Side-chain swaps in a nanobody against an archaeal DUF61 protein

The chemical problem at this site was one of mixed character: a helical face carrying both greasy and charged groups, next to a strand and loops that offered hydroxyls and backbone for hydrogen bonding. A binder had to cover the nonpolar parts without stranding the polar ones. The target was a DUF61 family protein from a Candidatus Bathyarchaeota archaeon (the sequence may be one domain of it), and the binder was a 121-residue nanobody.

Target sequence: MNEEETRALLDFCLSLRNSLDNLISRLAPIKSIAELQAKIPSELKDLLTFEEDSRFFYVKPHQILGSETFARLLDLIKSFSGEYISAGKASHFRVPRGA

Starting nanobody: EVQLVESGGGTVQPGGSLRLSCEVSGTFDSIIFAGWDRQAPGKQRELVATIDSDGDAQYADSVKGRFAISRDKDKNTVYLEMNNLKPEDTAVYYCDVVYRPRGGLGIGRSWGQGTQVTVSS

This is the structural model for those sequences.
Amino acid sequence: MNEEETRALLDFCLSLRNSLDNLISRLAPIKSIAELQAKIPSELKDLLTFEEDSRFFYVKPHQILGSETFARLLDLIKSFSGEYISAGKASHFRVPRGA
Amino acid sequence: EVQLVESGGGTVQPGGSLRLSCEVSGTFDSIIFAGWDRQAPGKQRELVATIDSDGDAQYADSVKGRFAISRDKDKNTVYLEMNNLKPEDTAVYYCDVVYRPRGGLGIGRSWGQGTQVTVSS
């Protein structure tokens, strides 16, 4: 195997490892509110209140969000298989609770 | 690619009213979230109002009860009705949107060049 083939194989292996890490992340949902908070950048956490029940973690803005901040937060929440719930003053994001 | 065109700015006397429009064009599936910011000379840019895909609106305390944000899905346009205008409302008003790209995963953003609102006696 020449250097080009060795490098190509290494790149494939690294890509495969990345794919497995992503799958493991999707199969291991958020299990605690502390885990969720740790995955959210601190500058976003300052704008948020966190709550939970037996089925969901709730992420509630305590001030009006700009579109950039909304987009960043929505993207993060979707990466945790969460969603945005539109309900006027009760509008919030929620993330499914893992077992 | 998404483009925004703000219009409806101008000069009014205190107590007057204006209606800003933000027409969104280009290639996208839907507008998820939209809003208006403003920036007065020498001041920090501040949030004014936001509206989500279901039409639920939120407002900064300084404009609550005087401003109303709305949208027209058929025209892809976001509006800001400004009533009982005060000199402190003088600023450049910017529209911005969060959208779902056509056929894509993820989230896009776009914003306009701004429209001047001047409230002077």

Every structure and outcome here was computed, and nothing was measured at the bench. Numbering is sequential along each chain rather than following an antibody scheme. All swaps were in the nanobody, and each mutant was built from and compared with the template, meaning the best design up to that point.

(1) The swap p.Asp52His, in CDR2, scored below the template. Asp52 had hydrogen-bonded to the target's Tyr84 and Ser86 while resting against the tyrosine. With histidine, no reliable binding pose emerged. A compact carboxylate suits a pair of hydroxyl donors, and the bulkier ring probably could not reproduce that geometry.

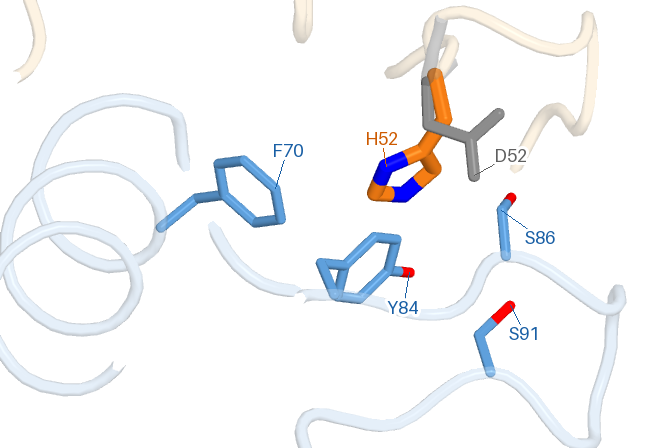
Close-up of p.Asp52His near target Tyr84 and Ser86, with the old side chain gray, the new one orange and target residues blue. These views use one predicted model apiece and draw its polar contacts as dashes; the description keeps to bonds found in a majority of the models.

(2) For p.Asp56Ser, also in CDR2, the predicted effect was positive. Aspartate had hydrogen-bonded to target Ser86 and the backbone of Gly88. Serine gave up the first bond but kept the second, still lying against Gly88. The contacts alone did not explain the gain, though a neutral group may be cheaper to bury beside this loop. Ser56 entered the template.

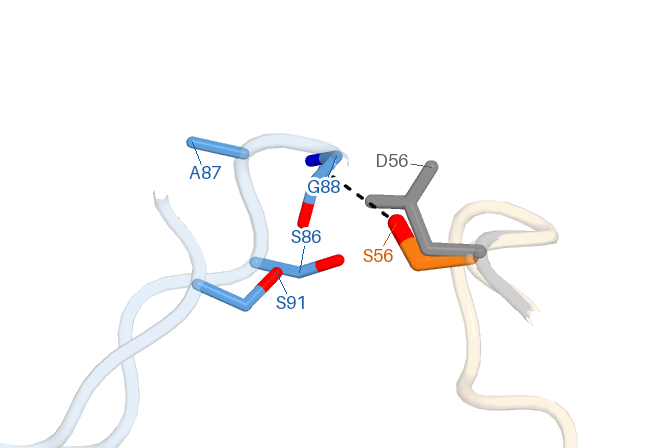
The p.Asp56Ser swap beside target Ser86 and Gly88, with the old binder laid onto the new pose.

(3) Next came p.Ser56Pro, which scored below the template. Proline still touched target Gly88 but could not hydrogen-bond to its backbone. New bonds from the binder's Asp52 and Asp54 to target Ser91 and Ser86, respectively, did not compensate. Proline may have restricted the loop while offering little surface in place of the lost bond.

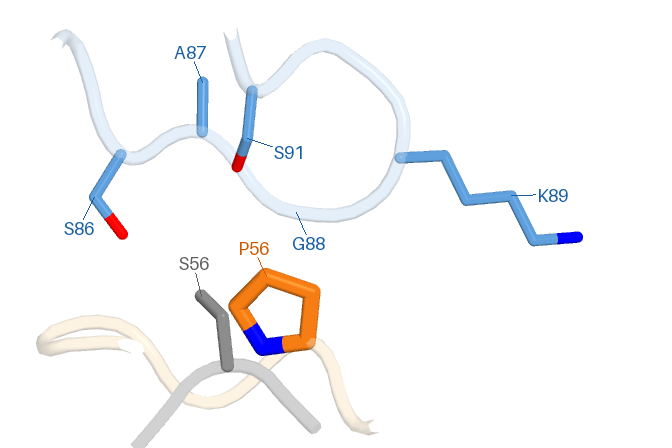
The p.Ser56Pro swap at target Gly88 and Lys89.

(4) Pairing p.Gln58Trp in CDR2 with p.Ile107Tyr in CDR3 had a negative predicted effect. Trp58 kept glutamine's contact with target Ile64 and added Gln63, while Tyr107 kept isoleucine's contacts with target Leu74 and Asp75 and added Lys78. Reaching more residues evidently did not mean fitting better, but neither swap could be singled out.

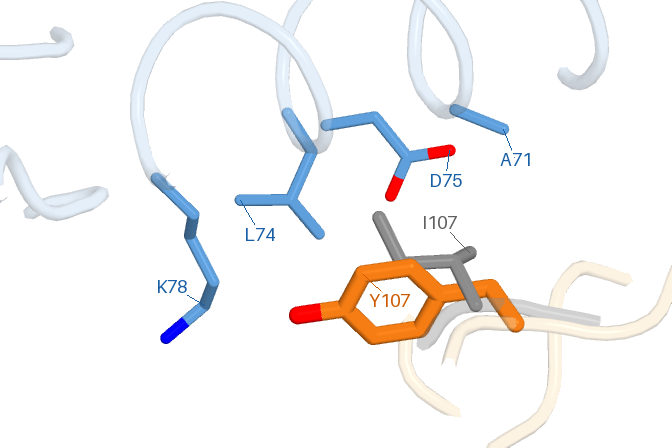
The p.Ile107Tyr swap against target Leu74, Asp75 and Lys78.

(5) With p.Phe33Ser in CDR1, the mutant scored far below the template. Phe33 had lain against Ser67 and Phe70 on the target helix, and the serine version could not be placed with confidence. Removing the ring probably took away a central piece of nonpolar packing.

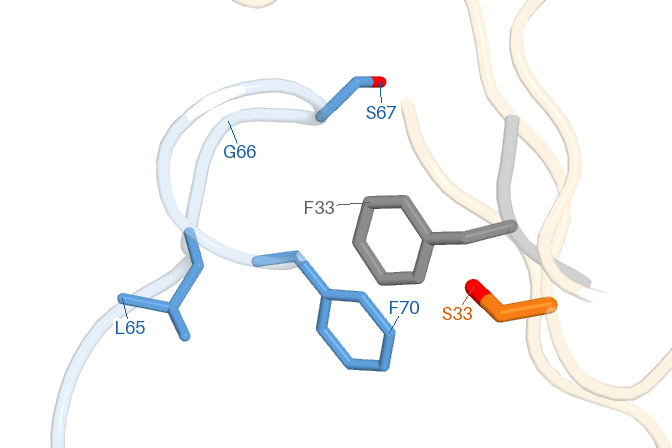
The p.Phe33Ser swap near target Ser67 and Phe70.

(6) Together, p.Ser56Tyr and the CDR3 swap p.Leu105Asp scored above the template. Tyr56 traded serine's hydrogen bond for broader coverage of the target loop, spanning Gly88, Lys89 and Ser91. Leu105 had lacked a steady partner, and Asp105 only grazed target Lys78. Elsewhere in the binder, Arg109 lost its bond to target Ser67, Asp96 switched to bonding that serine through its backbone, and Arg100 no longer sat close to the like charge of target Lys78. The tyrosine looked the likelier contributor, though this mutant could not show that. Both swaps were kept.

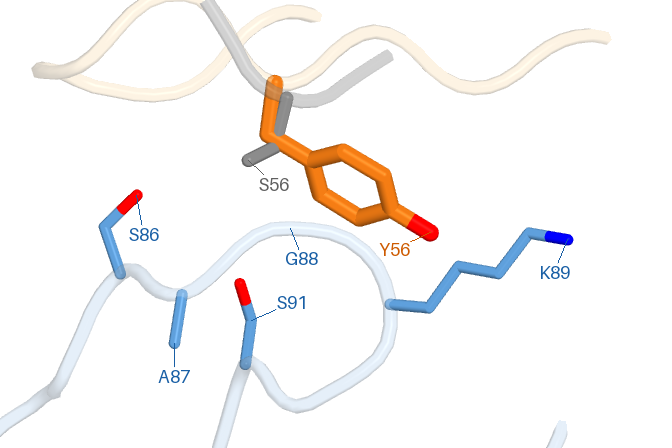
The p.Ser56Tyr swap over target Gly88, Lys89 and Ser91.

(7) The predicted effect of p.Ile32Leu in CDR1 plus p.Arg109Phe in CDR3 was positive. Leu32 only brushed target Leu74, where isoleucine had made proper contact. Arg109 had leaned on target Glu68 and Ala71, whereas Phe109 covered Ser67 and Glu68. Target Ser67 gained hydrogen bonds from the binder's Gly35 backbone and Asp96 side chain, the latter replacing the Asp96 backbone bond. The binder may have seated better on the helix, but the credit could not be divided. Both swaps joined the template.

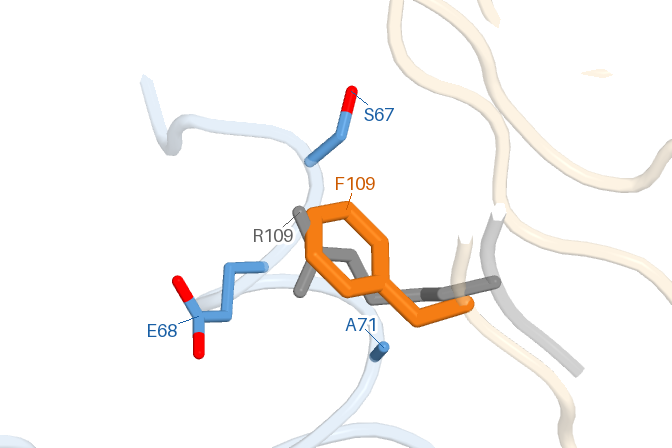
The p.Arg109Phe swap beside target Ser67, Glu68 and Ala71.

(8) A mutant carrying p.Thr50Tyr in CDR2 and p.Phe109Tyr scored below the template. Thr50 had touched only target Ile64, while tyrosine extended to Gly66 and Ser67. Tyr109 kept the same partners as phenylalanine. Target Ser67 lost its bond to the binder's Gly35 backbone and gained one to the Asp96 backbone. Crowding around that serine was plausible, from either swap.

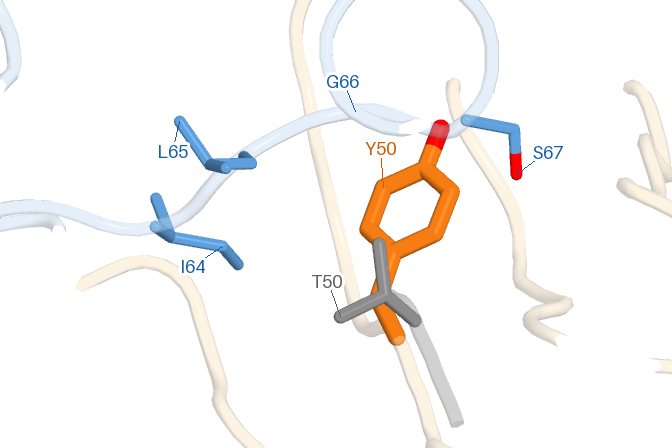
The p.Thr50Tyr swap along target Ile64, Gly66 and Ser67.

(9) On its own, p.Gln58Phe had a strongly negative predicted effect. Phenylalanine touched target Ile64 just as glutamine had, but the binding pose shifted. Despite the greasy partner, a rigid ring seemed to fit less well than a flexible amide, which was consistent with the tryptophan in mutant 4.

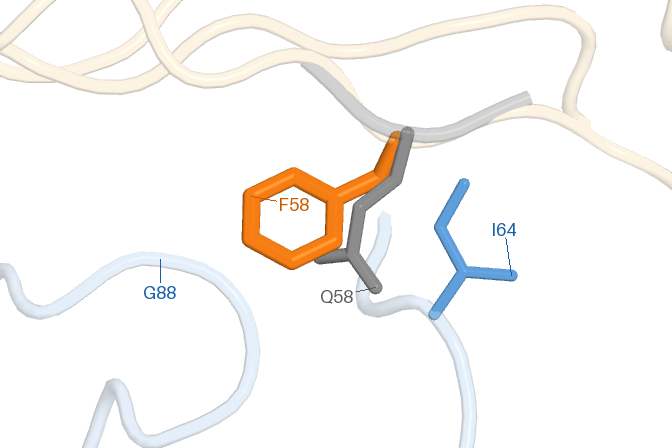
The p.Gln58Phe swap near target Ile64 and Gly88.

(10) The single swap p.Phe33Asn scored below the template. Asparagine kept contact with target Phe70 and replaced the ring's packing on Ser67 with a hydrogen bond, while the binder's Gly35 lost its own bond to that serine. As in mutant 5, a smaller polar group seemed a poor substitute for the aromatic surface.

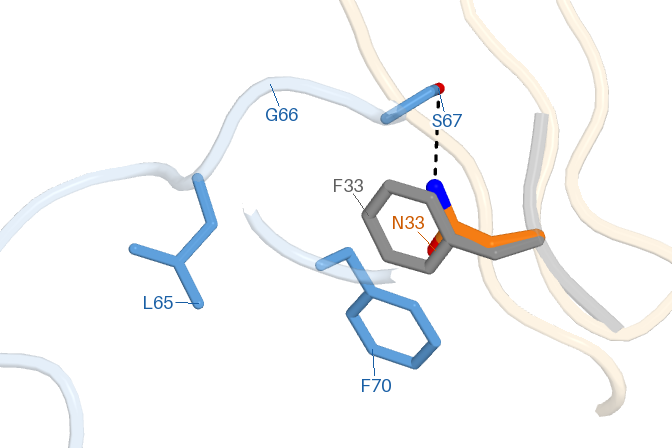
The p.Phe33Asn swap facing target Ser67 and Phe70.

(11) Combining p.Asp52Leu with p.Asp105Glu gave a score far below the template's. No trustworthy pose was found. Leucine could not supply Asp52's hydrogen bonds to target Tyr84 and Ser86, whereas Asp105 had only skimmed target Arg26 and Lys78. Given mutant 1, position 52 was the stronger suspect, though it was not isolated here.

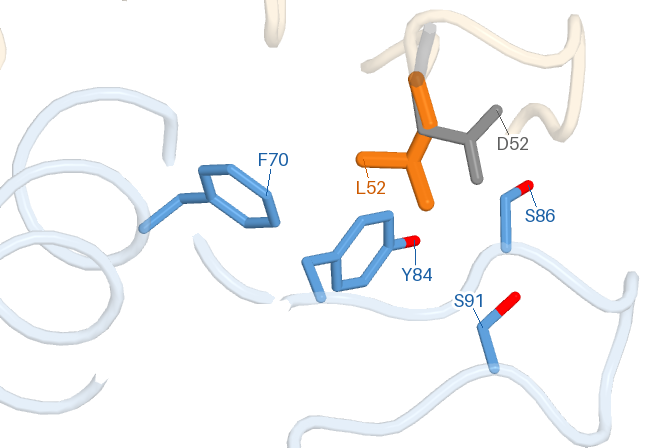
The p.Asp52Leu swap near target Tyr84 and Ser86, with the mutant laid onto the earlier design's pose.

(12) For p.Tyr56Asp with p.Phe109Gln, the predicted effect was strongly negative. Asp56 recovered its original hydrogen bonds to target Ser86 and Gly88 but gave up tyrosine's contact with Lys89. Gln109 bonded to the target's Ser67 backbone and touched Ala71 instead of covering Ser67 and Glu68, and the binder's Gly35 bond disappeared. The new hydrogen bonds apparently did not repay the loss of two rings.

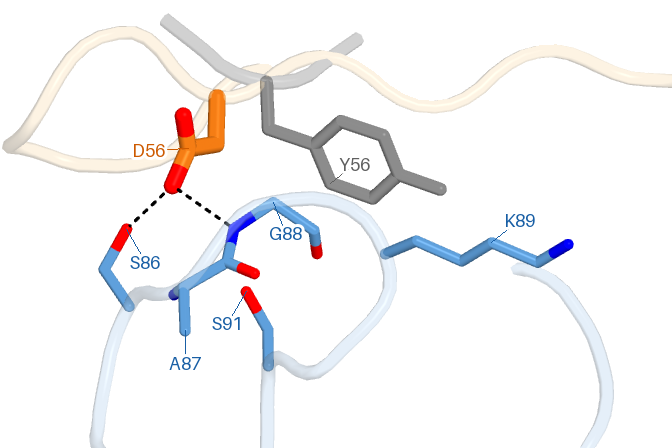
The p.Tyr56Asp swap beside target Ser86, Gly88 and Lys89.

(13) The pair p.Thr50Val and p.Tyr56Thr scored far below the template. The pose became too uncertain to read new contacts. Valine kept threonine's shape but removed a hydroxyl near target Ile64, and Thr56 removed the ring from target Gly88 and Lys89. Either change, or both, could have been responsible.

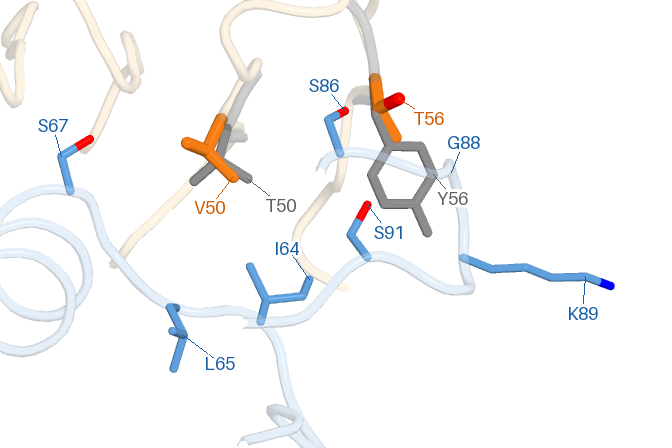
The p.Tyr56Thr and p.Thr50Val swaps near target Gly88, Lys89 and Ile64, with the mutant laid onto the earlier design's pose.

(14) The reversion p.Asp105Leu scored about level with the template. Aspartate's faint contacts with target Arg26 and Lys78 gave way to an equally faint one with Ser19. Position 105 therefore seemed peripheral, which pointed to Tyr56 as the source of the gain in mutant 6. Asp105 stayed in the template.

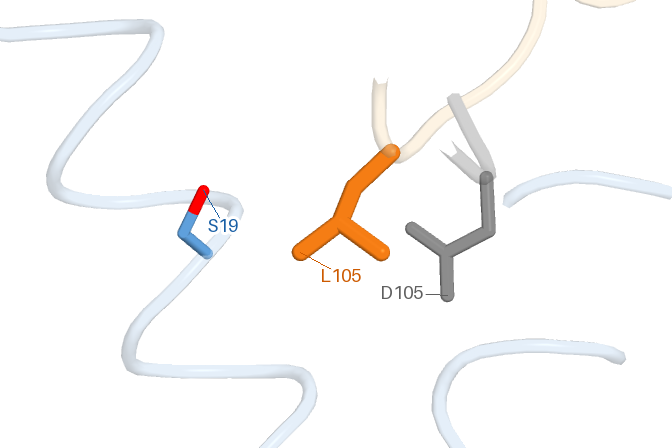
The p.Asp105Leu swap near target Ser19, with the old binder laid onto the new pose.

(15) Introducing p.Phe33Ile and p.Phe109Ile had a large negative predicted effect. Ile33 kept target Phe70 but lost Ser67, while Ile109 still touched Ser67 and Glu68. The binder's Gly35 bond was lost, and Asp52 let go of target Tyr84 as Ser53 and Asp54 formed new bonds to the target's Ser86–Ala87 stretch. Hydrophobicity alone seemed insufficient, so a flat ring probably mattered at one or both positions.

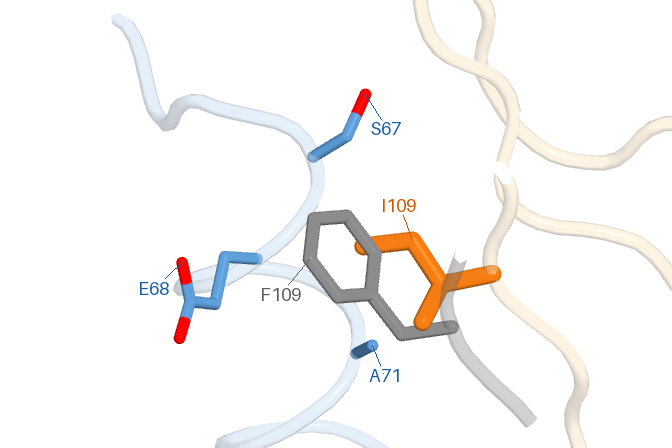
The p.Phe109Ile swap against target Ser67 and Glu68.

(16) Two CDR3 swaps, p.Val98Thr and p.Ile107Leu, together scored far below the template. Val98 had nestled against target Ser67, Phe70 and Ala71, and Ile107 against Ala71, Leu74, Asp75 and Lys78. The mutant had no dependable pose. A hydroxyl in a largely nonpolar spot, or altered branching along the helix, might have spoiled the fit.

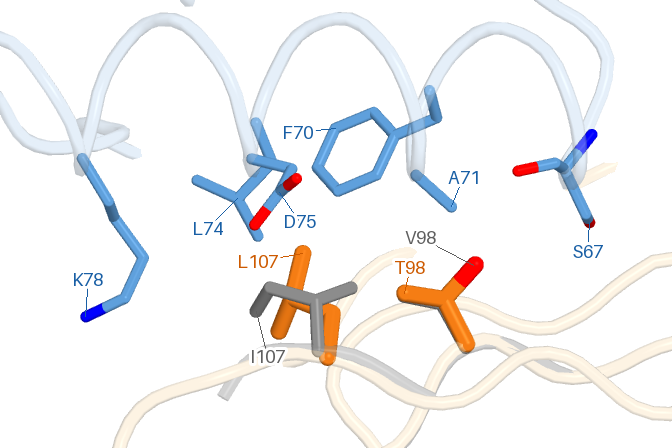
The p.Ile107Leu and p.Val98Thr swaps near target Phe70, Ala71 and Leu74, with the mutant laid onto the earlier design's pose.

(17) With p.Asp54Thr in CDR2 and p.Tyr56Pro, the predicted effect was strongly negative. Thr54 added side-chain and backbone hydrogen bonds to target Ser86, which aspartate had merely touched, and the binder's Asp52 gained one to target Ser91. Pro56 kept target Gly88 but lost Lys89. Mutant 3 made proline the likelier cause, although the threonine was never tested alone.

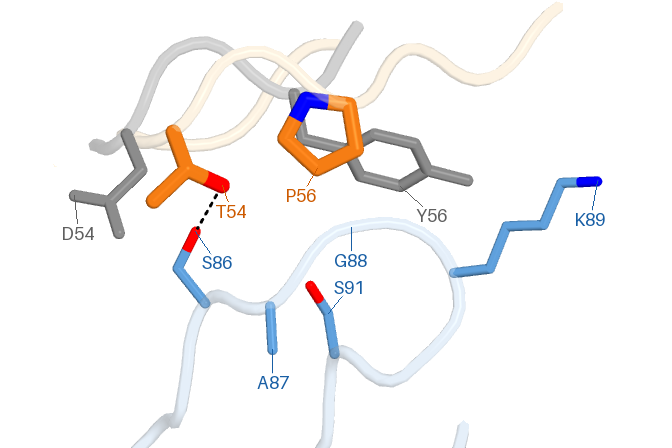
The p.Tyr56Pro and p.Asp54Thr swaps along target Ser86, Gly88 and Lys89.

The best design overall was mutant 7, which differed from the start by p.Ile32Leu, p.Asp56Tyr, p.Leu105Asp and p.Arg109Phe. It scored far above the starting nanobody, although its predicted interface was only moderately confident.

Final nanobody: EVQLVESGGGTVQPGGSLRLSCEVSGTFDSILFAGWDRQAPGKQRELVATIDSDGYAQYADSVKGRFAISRDKDKNTVYLEMNNLKPEDTAVYYCDVVYRPRGGDGIGFSWGQGTQVTVSS

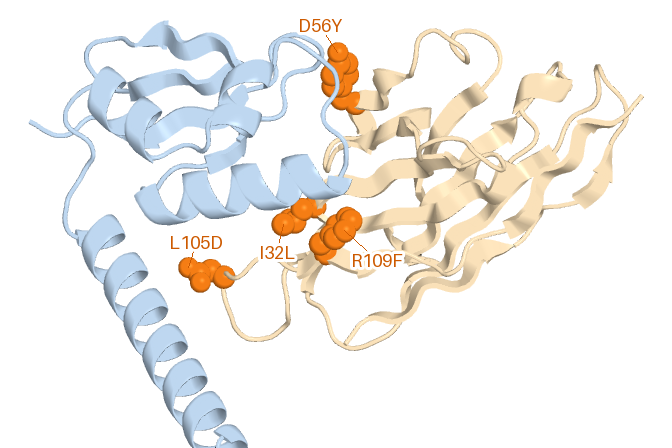
The whole final complex, with the target pale blue, the binder pale orange and the side chains that differ from the start as orange spheres.

On the target helix running from Ser67 to Lys78, the predictions favored close nonpolar packing by the binder's Phe33, Val98, Ile107 and Phe109, with its Gly35 backbone and Asp96 hydrogen-bonding to target Ser67. The case for the ring at 33 was the firmest, since the other three positions were changed only in pairs. At the target's Tyr84 and Ser86 they favored a small hydrogen-bond acceptor, Asp52, and over target Gly88 and Lys89 the broad ring of Tyr56. Beside target Ile64, the modest side chains of Thr50 and Gln58 fared best, next to the framework's Leu47. Position 105 seemed to matter little.

The predictions argued against smaller side chains at binder position 33, losing the carboxylate at 52, proline or aspartate at 56, and aromatics at 58. Extra hydrogen bonds or a longer reach did not by themselves improve predicted binding to this target.